# Fitting a helical minibinder to the ribonuclease VapC

This site on the bacterial ribonuclease VapC posed a problem of mixed chemistry. Its helices displayed leucine, valine and alanine side chains right beside arginines and a glutamate. A binder had to cover the nonpolar surface while leaving each charged group either in water or with a suitable partner.

Target sequence: MITAVDSSVLLDVFLPDPDHGPASAAALRRCLAEGSLIACDVVWAEVAPRFPSEDLVRRAMGELGVAFVAQDEETALLAGSAWRAYRRAGGRRERLVPGFLVGAHARLRADRLLTRDRGFYRRWFRGLRLVEPTP

Starting binder, 69 residues: MRRPTLAELRRRLRELLRRYRGEEASRGLKLLQFDFFLEFPEYRDDETWRRFERAFKRARRALRRRRRR

Modelled complex:
Amino acid sequence: MITAVDSSVLLDVFLPDPDHGPASAAALRRCLAEGSLIACDVVWAEVAPRFPSEDLVRRAMGELGVAFVAQDEETALLAGSAWRAYRRAGGRRERLVPGFLVGAHARLRADRLLTRDRGFYRRWFRGLRLVEPTP
Amino acid sequence: MRRPTLAELRRRLRELLRRYRGEEASRGLKLLQFDFFLEFPEYRDDETWRRFERAFKRARRALRRRRRR
């Protein structure tokens, strides 16, 4: 089973977040035990600034078993389609929210997405299976 | 809890490889690495980290060499 991971869950572990860190670590471990973990280029870019060097982010992601899996044309166009639906529904954001790229990547390249933002992904990515850290 | 020594990690890796084979051993190595570095993140920034990382890498290589016995 392939699990995509969003930035918030990874940052809960890397910061660490004292409130969310333990639940996010346990969820990552469970998903890794059930298969493999992936994260797209947007997630890697959002996580990387928390580390003083590129070598350290590579080490941290490798230690958790998170593989880099890039966006492609299909995931980009699906993200654009979900963004269009958001705007038509009255969404006020002027620029594409990174979550659309994360959700589209997970929908097409993984079996499920591990996230703390269940509402956003359920609303804009129908059929995307979600897993959430449990407090 | 005290940090494990390199010798202690090597013993755990040998035991894992003795008990498990194939995909179970591969999964066990991933989870051991996850648990180890999550519990002791201070190792990420120095030569000690490299020694532990090399121990995991050697264990993975040993597992691959077993496949065709």
């Amino acid at each position: 089973m392939i699990t995509a991971v969003d930035s918030s869950v990874l940052l809960d572990v890397f910061l660490p977040d004292p409130d969310h860190g333990p639940a996010s670590a346990a969820a990552l471990r469970r998903c890794l035990a059930e298969g493999s973990l992936i994260a797209c280029d947007v997630v890697w870019a959002e996580v990387a600034p928390r580390f003083p060097s590129e070598d350290l982010v590579r080490r941290a992601m490798g230690e958790l078993g998170v593989a880099f899996v890039a966006q492609d044309e299909e995931t980009a166009l699906l993200a654009g389609s979900a963004w269009r639906a958001y705007r038509r529904a009255g969404g006020r954001r002027e620029r594409l929210v990174p979550g659309f790229l994360v959700g589209a990547h997970a929908r097409l390249r993984a079996d499920r997405l591990l996230t703390r933002d269940r509402g956003f992904y359920r609303r804009w990515f129908r059929g995307l299976r979600l897993v959430e850290p449990t407090p | 809890m005290r940090r494990p020594t390199l010798a202690e990690l090597r013993r755990r890796l040998r035991e894992l490889l003795r008990r498990y084979r194939g995909e179970e051993a591969s999964r066990g190595l991933k989870l051991l690495q996850f648990d180890f570095f999550l519990e002791f993140p201070e190792y990420r920034d120095d030569e000690t980290w490299r020694r532990f990382e090399r121990a995991f890498k050697r264990a993975r290589r040993a597992l691959r060499r077993r496949r065709r016995r």

All structures and outcomes here were computed by a prediction model, and none was measured in a laboratory. Each mutant of the binder was made from the best design so far, called the baseline, and compared with it.

## The second helix and its neighbors

The first mutant changed leucine 31 to phenylalanine, phenylalanine 34 to tyrosine, arginine 44 to lysine and aspartate 45 to proline. On the binder's second helix, Leu31 had rested against target Arg29, Leu32 and Ala33, and Phe34 against target Leu28, Arg29, Leu32 and Leu64. In the following loop, Arg44 had made a salt bridge with target Glu63 and a backbone hydrogen bond with target Arg59, while Asp45 grazed target Leu56 and Arg59.

For these mutations, the model expected binding to fall sharply. It could not place the binder reliably, so new contacts could not be read. Larger helix side chains may have crowded the interface, or proline may have strained the loop.

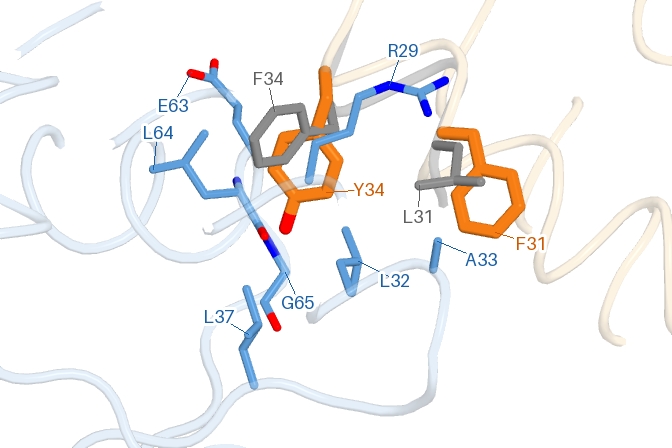
Phenylalanine 34 to tyrosine and leucine 31 to phenylalanine, overlaid on the baseline pose, with old side chains gray, new ones orange, and target residues including Arg29, Leu32 and Leu64 blue. The close-ups each come from a single predicted structure, whose polar contacts are dashed; the text follows the consensus of the predictions, so the two can differ.

Phenylalanine 34 to tyrosine was next paired with phenylalanine 37 to arginine, replacing a ring that had lain against target Glu63. The binder was predicted to be far looser than the baseline, with no dependable pose. Arginine might have paired with the glutamate, but any benefit was perhaps outweighed by putting a hydroxyl among the target's leucines.

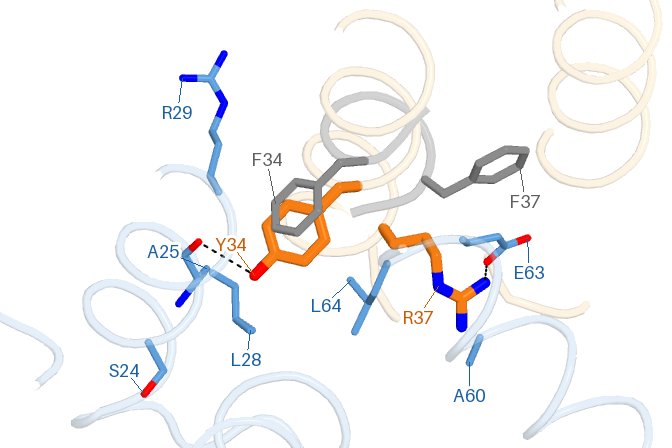
Phenylalanine 34 to tyrosine and phenylalanine 37 to arginine, near target Leu28, Glu63 and Leu64.

Leucine 31 to lysine and phenylalanine 37 to glutamine altered the side chains covering target Leu32 and Glu63, respectively. With both applied, modelled binding was greatly reduced and the placement became uncertain. Polar groups are costly to take out of water, which may have discouraged burial of this face.

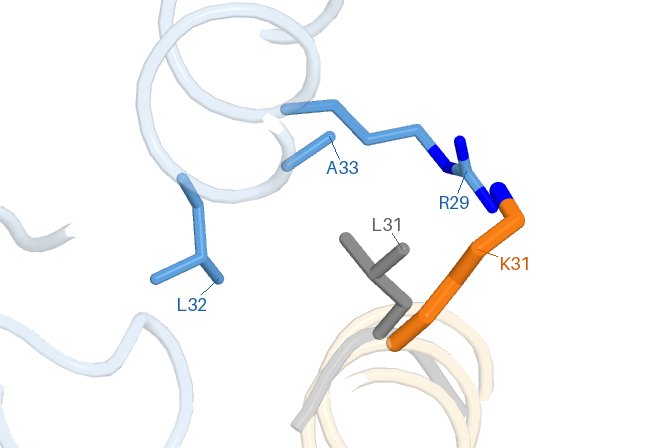
Leucine 31 to lysine, overlaid on the baseline pose beside target Arg29, Leu32 and Ala33.

Phenylalanine 34 to tryptophan came with tryptophan 49 to aspartate. From the binder's third helix, Trp49 had leaned on target Arg59 and Glu63, hydrogen bonding to the latter. Given this pair, the model expected much diminished binding and offered no trustworthy structure. The larger ring may have fitted poorly among the leucines, and aspartate may have repelled target Glu63.

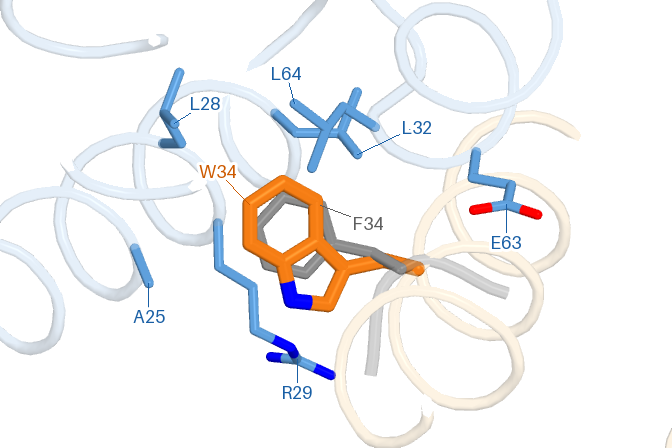
Phenylalanine 34 to tryptophan, among target Leu28, Leu32 and Leu64.

Another mutant combined arginine 27 to phenylalanine, lysine 30 to tryptophan, phenylalanine 34 to histidine and phenylalanine 37 to tyrosine. Binder Arg27 had touched target Ala33, and binder Lys30 target Leu32. For this set, predicted binding fell steeply, and no clear pose emerged. The added rings apparently could not compensate for a smaller, more polar one at position 34, or were obstacles themselves.

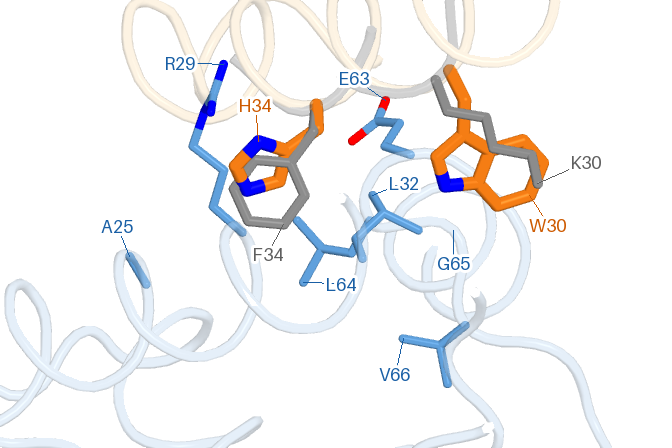
Phenylalanine 34 to histidine and lysine 30 to tryptophan, overlaid on the baseline pose near target Leu32 and Leu64.

## The charged rim and the leucine patch

Glutamine 33 to asparagine, aspartate 35 to methionine, arginine 44 to asparagine and arginine 50 to lysine were made together. Binder Gln33 and Arg44 had contacted target Glu63, binder Asp35 had formed a salt bridge with target Arg29, and binder Arg50 had sat near the like charge of target Arg59. The computed result was a far looser binder without a settled position. Removing the charges behind two salt bridges was a plausible cause.

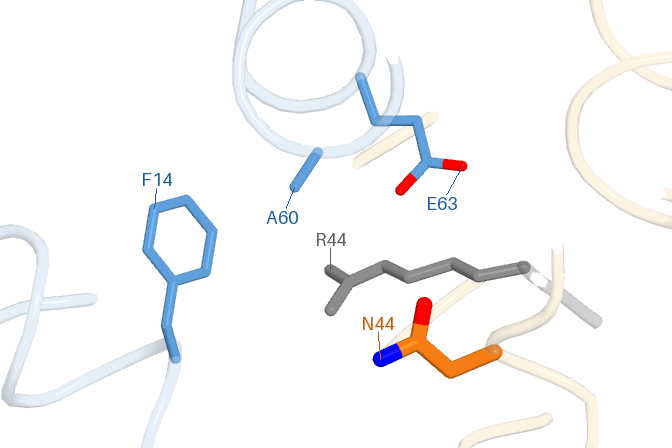
Arginine 44 to asparagine, overlaid on the baseline pose near target Phe14, Ala60 and Glu63.

Lysine 30 to isoleucine, leucine 31 to glutamate and phenylalanine 34 to methionine changed the residues gathered around target Leu32, while aspartate 45 to tryptophan changed the loop. With these applied, predicted binding was heavily reduced. The geometry was unresolved, but a carboxylate against nonpolar surface and a flexible chain in place of a ring were both likely burdens.

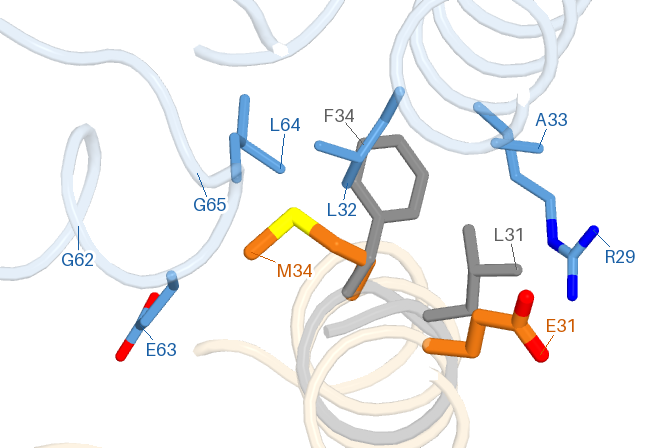
Phenylalanine 34 to methionine and leucine 31 to glutamate, overlaid on the baseline pose near target Arg29, Leu32 and Ala33.

The next mutant carried leucine 31 to isoleucine and phenylalanine 34 to leucine over the leucine patch, plus aspartate 35 to lysine and arginine 44 to alanine at the two salt bridges. Given these, the model expected severely diminished binding and found no convincing arrangement. Lysine would have faced target Arg29 with a like charge, so the reshaped nonpolar residues were not necessarily responsible.

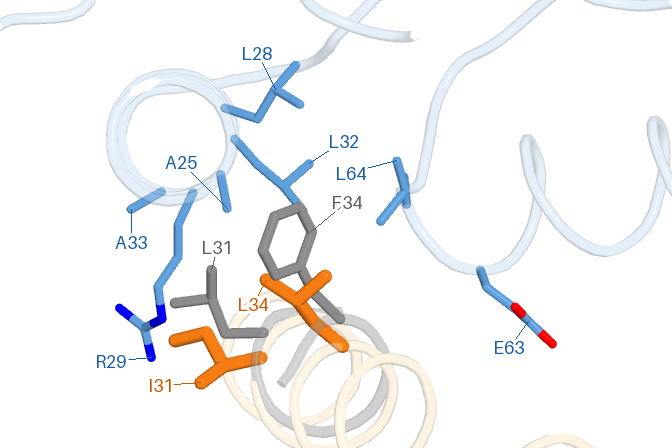
Phenylalanine 34 to leucine and leucine 31 to isoleucine, overlaid on the baseline pose near target Leu28, Leu32 and Leu64.

Arginine 27 to phenylalanine, leucine 31 to tyrosine, phenylalanine 34 to tyrosine and arginine 44 to glutamine affected contacts stretching from target Ala33 to Glu63. For this combination, binding was expected to drop a long way, and the pose was unreliable. Two tyrosines may have brought too much bulk and polarity to the patch.

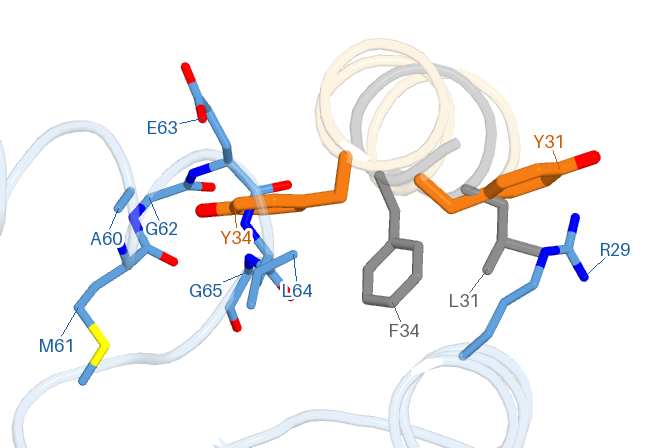
Phenylalanine 34 and leucine 31 each changed to tyrosine, overlaid on the baseline pose near target Arg29, Glu63 and Leu64.

Arginine 27 to lysine, beside target Ala33, accompanied phenylalanine 34 to isoleucine, amid the target leucines. The model judged this binder much looser than the baseline and could not orient it with certainty. Since lysine preserved the charge, suspicion fell mainly on isoleucine, which lacks the reach and flat face of a phenyl ring.

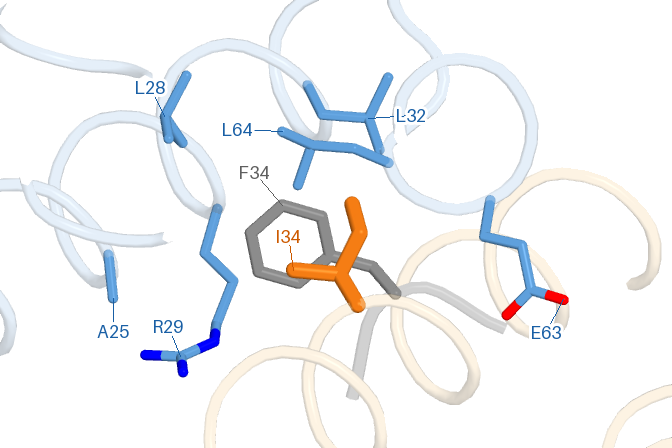
Phenylalanine 34 to isoleucine, among target Leu28, Arg29, Leu32 and Leu64.

Leucine 31 to threonine, glutamine 33 to glutamate and aspartate 35 to tryptophan altered contacts with target Leu32, Glu63 and Arg29. They came with leucine 38 to alanine, at a position that had only brushed target Val13 and Ala25. With all four applied, modelled binding was greatly reduced, leaving no interpretable contacts. Lost nonpolar surface, a lost salt bridge and repulsion from target Glu63 could each have contributed.

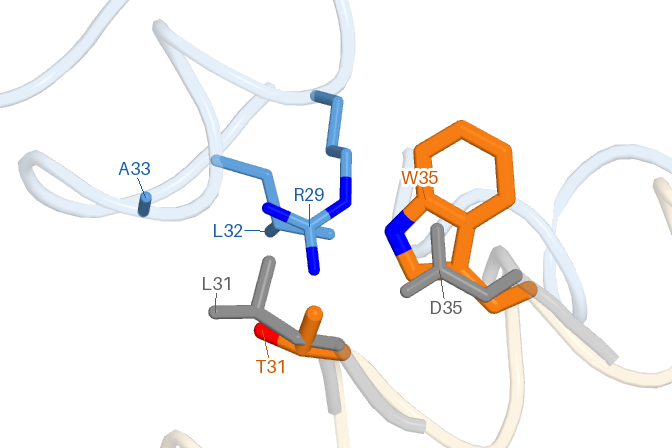
Leucine 31 to threonine and aspartate 35 to tryptophan, overlaid on the baseline pose beside target Arg29, Leu32 and Ala33.

## Around target Arg29 and Glu63

Aspartate 35 to asparagine changed the partner of target Arg29, and aspartate 45 to glutamate lengthened a loop residue that had scarcely reached the target. Given the two, the model expected strongly diminished binding, with no secure pose. Asparagine keeps roughly the shape of aspartate without its charge, which suggested that the salt bridge mattered, although a loop effect could not be excluded.

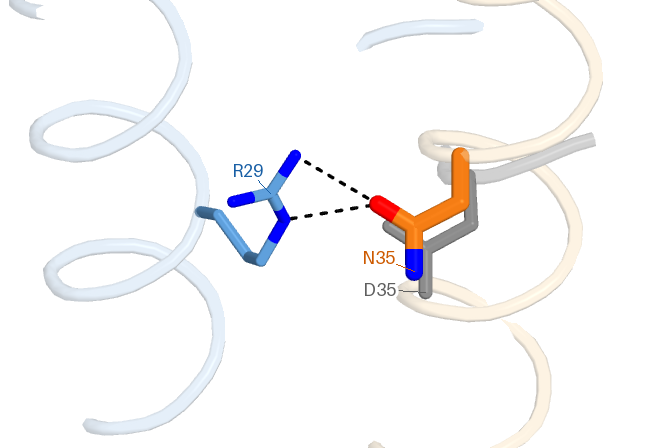
Aspartate 35 to asparagine, opposite target Arg29.

Glutamine 33 to arginine was combined with glutamate 53 to arginine. Binder Gln33 had lain against target Glu63, whereas Glu53, on the binder's third helix, had no lasting target contact. For this pair, the model expected binding to rise, and both mutations entered the baseline.

Binder Arg33 now formed a salt bridge with target Glu63, which binder Arg44 released. Binder Leu38 settled against target Val13 and Leu64, binder Phe37 reached target Ala60, and binder Arg50 no longer sat close to target Arg59. Because one salt bridge replaced another, the gain may have come from closer nonpolar packing and less repulsion. Neither mutation was tested alone.

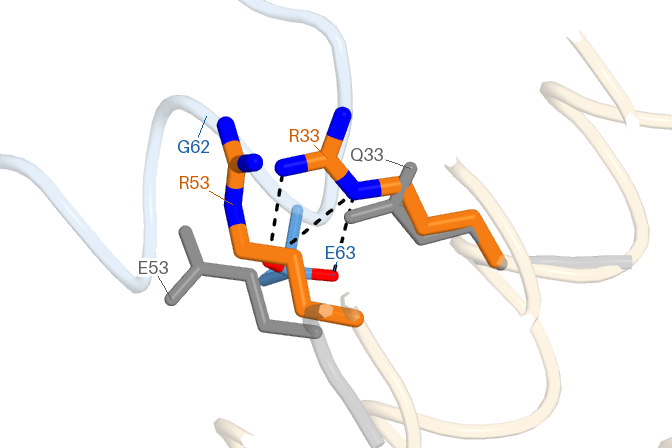
Glutamine 33 to arginine and glutamate 53 to arginine, with target Gly62 and Glu63.

Arginine 33 to lysine and phenylalanine 34 to alanine then changed the new partner of target Glu63 and the ring among the target leucines. The binder was predicted to be far looser than the new baseline, its position poorly defined. Lysine could in principle still pair with glutamate, so the space vacated by the ring seemed the likelier cause.

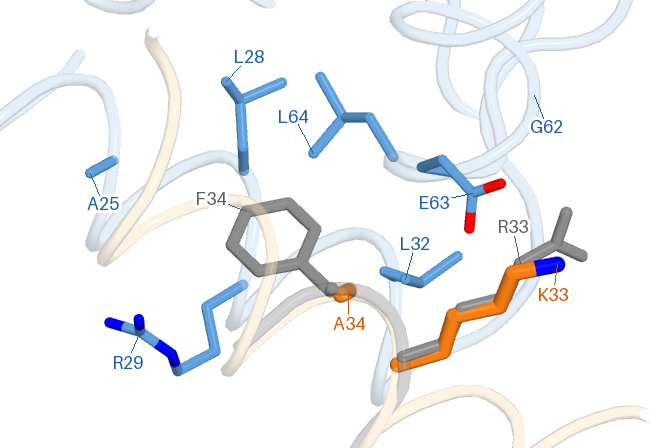
Phenylalanine 34 to alanine and arginine 33 to lysine, near target Leu28, Leu32, Glu63 and Leu64.

## The helix face from target Leu32 to Val13 and Ala60

Leucine 31 to aspartate and leucine 38 to serine replaced side chains that had covered target Arg29, Leu32 and Ala33 at one end and target Val13 and Leu64 at the other. With these applied, computed binding was sharply reduced, and no credible pose remained. Short polar residues probably left both nonpolar surfaces poorly covered.

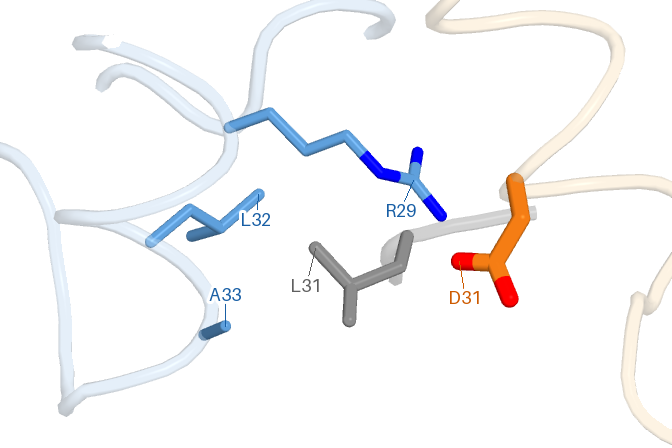
Leucine 31 to aspartate, beside target Arg29, Leu32 and Ala33.

Lysine 30 to phenylalanine, phenylalanine 37 to leucine, aspartate 46 to glutamate and tryptophan 49 to glutamine followed. Binder Lys30 had touched target Leu32, and binder Phe37 target Ala60, Glu63 and Leu64. Target Arg59 had formed a salt bridge with binder Asp46 and lain against binder Trp49. Given these mutations, the model expected much weaker binding and could not seat the binder firmly. Losing the broad tryptophan ring was one plausible reason among several.

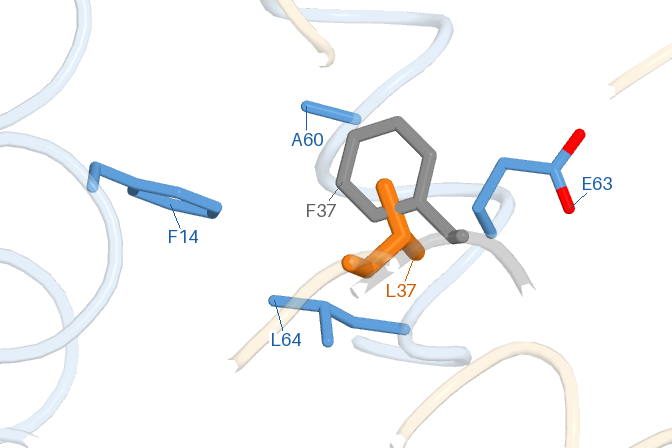
Phenylalanine 37 to leucine, near target Phe14, Ala60, Glu63 and Leu64.

Aspartate 35 to leucine and leucine 38 to arginine changed the partners of target Arg29 and Val13, while arginine 44 to lysine and aspartate 45 to asparagine changed the loop beside target Arg59. For this mutant, predicted binding fell steeply, with the placement in doubt. It presumably suffered from removing a paired charge while introducing another against nonpolar surface.

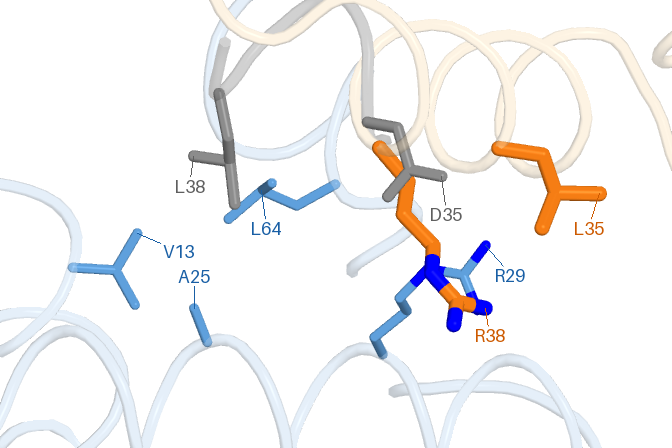
Leucine 38 to arginine and aspartate 35 to leucine, overlaid on the baseline pose near target Val13, Ala25, Arg29 and Leu64.

Arginine 27 to lysine, phenylalanine 36 to tyrosine, phenylalanine 37 to alanine and glutamate 42 to glutamine were made together. Binder Arg27 had touched target Ala33, and binder Phe37 target Ala60, Glu63 and Leu64; the other two had no persistent contact. The binder was predicted to be far tighter than the baseline, and all four mutations were carried forward.

Binder Lys27 still met target Ala33, and binder Tyr36 remained without a steady partner. Target Glu63 lay against binder Ala37 and was grazed by binder Gln42. Binder Leu38 gained contact with target Ala25, while binder Arg33 lost its salt bridge, which was evidently dispensable here. The small, helix-favoring alanine may have let the helix sit more comfortably, but the contacts did not fully explain so large a gain or single out one mutation.

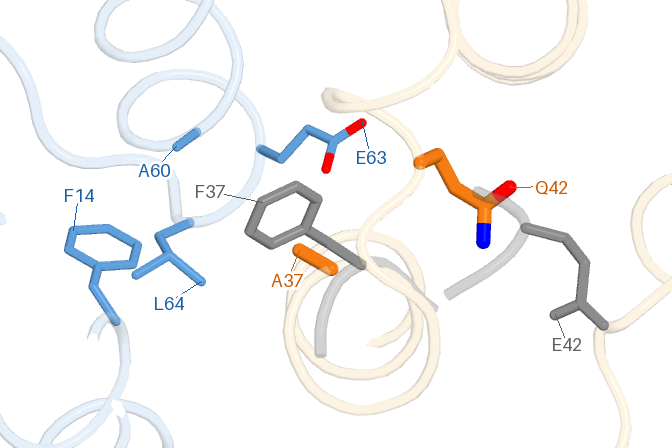
Phenylalanine 37 to alanine and glutamate 42 to glutamine, near target Phe14, Ala60, Glu63 and Leu64.

Lysine 27 to glutamate, leucine 31 to phenylalanine, phenylalanine 34 to glutamate and alanine 37 to glutamate altered the stripe that had met target Ala33, the leucine patch and Glu63. With these applied, modelled binding was greatly reduced and the pose indeterminate. One new carboxylate would have faced leucines and another a like charge, both probably unfavorable.

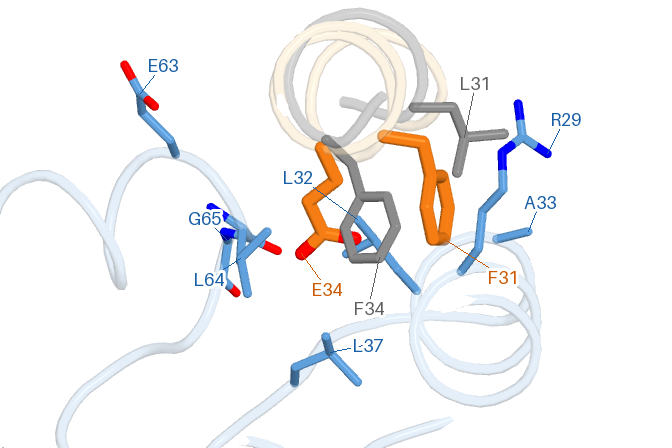
Phenylalanine 34 to glutamate and leucine 31 to phenylalanine, overlaid on the baseline pose near target Arg29, Leu32 and Leu64.

## The interface as a whole

The best design carried glutamine 33 to arginine, glutamate 53 to arginine, arginine 27 to lysine, phenylalanine 36 to tyrosine, phenylalanine 37 to alanine and glutamate 42 to glutamine. It was predicted to bind far better than the starting binder, through a confidently modelled interface.

Final sequence: MRRPTLAELRRRLRELLRRYRGEEASKGLKLLRFDYALEFPQYRDDETWRRFRRAFKRARRALRRRRRR

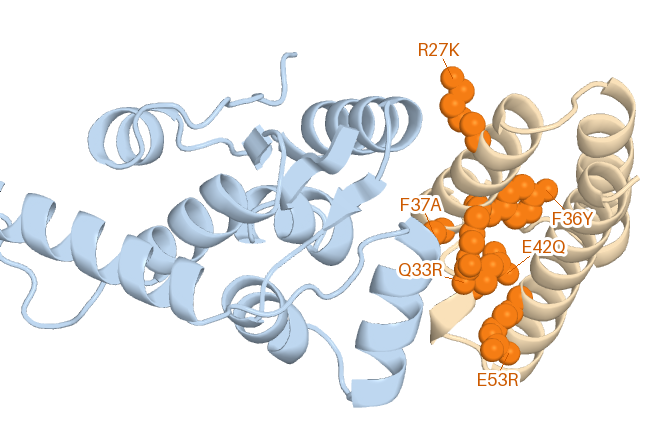
The final complex, with the target pale blue, the binder pale orange and side chains that differ from the start as orange spheres.

The predictions favored a nonpolar ridge on the binder's second helix: Leu31 over target Leu32 and Ala33, Phe34 among target Leu28, Leu32 and Leu64, and Leu38 against target Val13, Ala25 and Leu64. Every mutant that altered this ridge fared far worse, even with conservative replacements, although each carried more than one mutation.

Around the ridge, they favored acidic partners for the target's arginines, with binder Asp35 at target Arg29 and binder Asp46 at target Arg59. The binder's aromatic Tyr43 and Trp49 lay against target Arg59 and Glu63 and added hydrogen bonds. Long basic side chains at binder positions 27, 30 and 33 lined the edge, with Lys30 hydrogen bonding to the backbone of target Gly35, and a small residue sufficed at binder position 37. The predictions disfavored combinations that made the ridge polar or changed its shape, removed the charge of binder Asp35 or the ring of binder Trp49, or set an acid opposite target Glu63.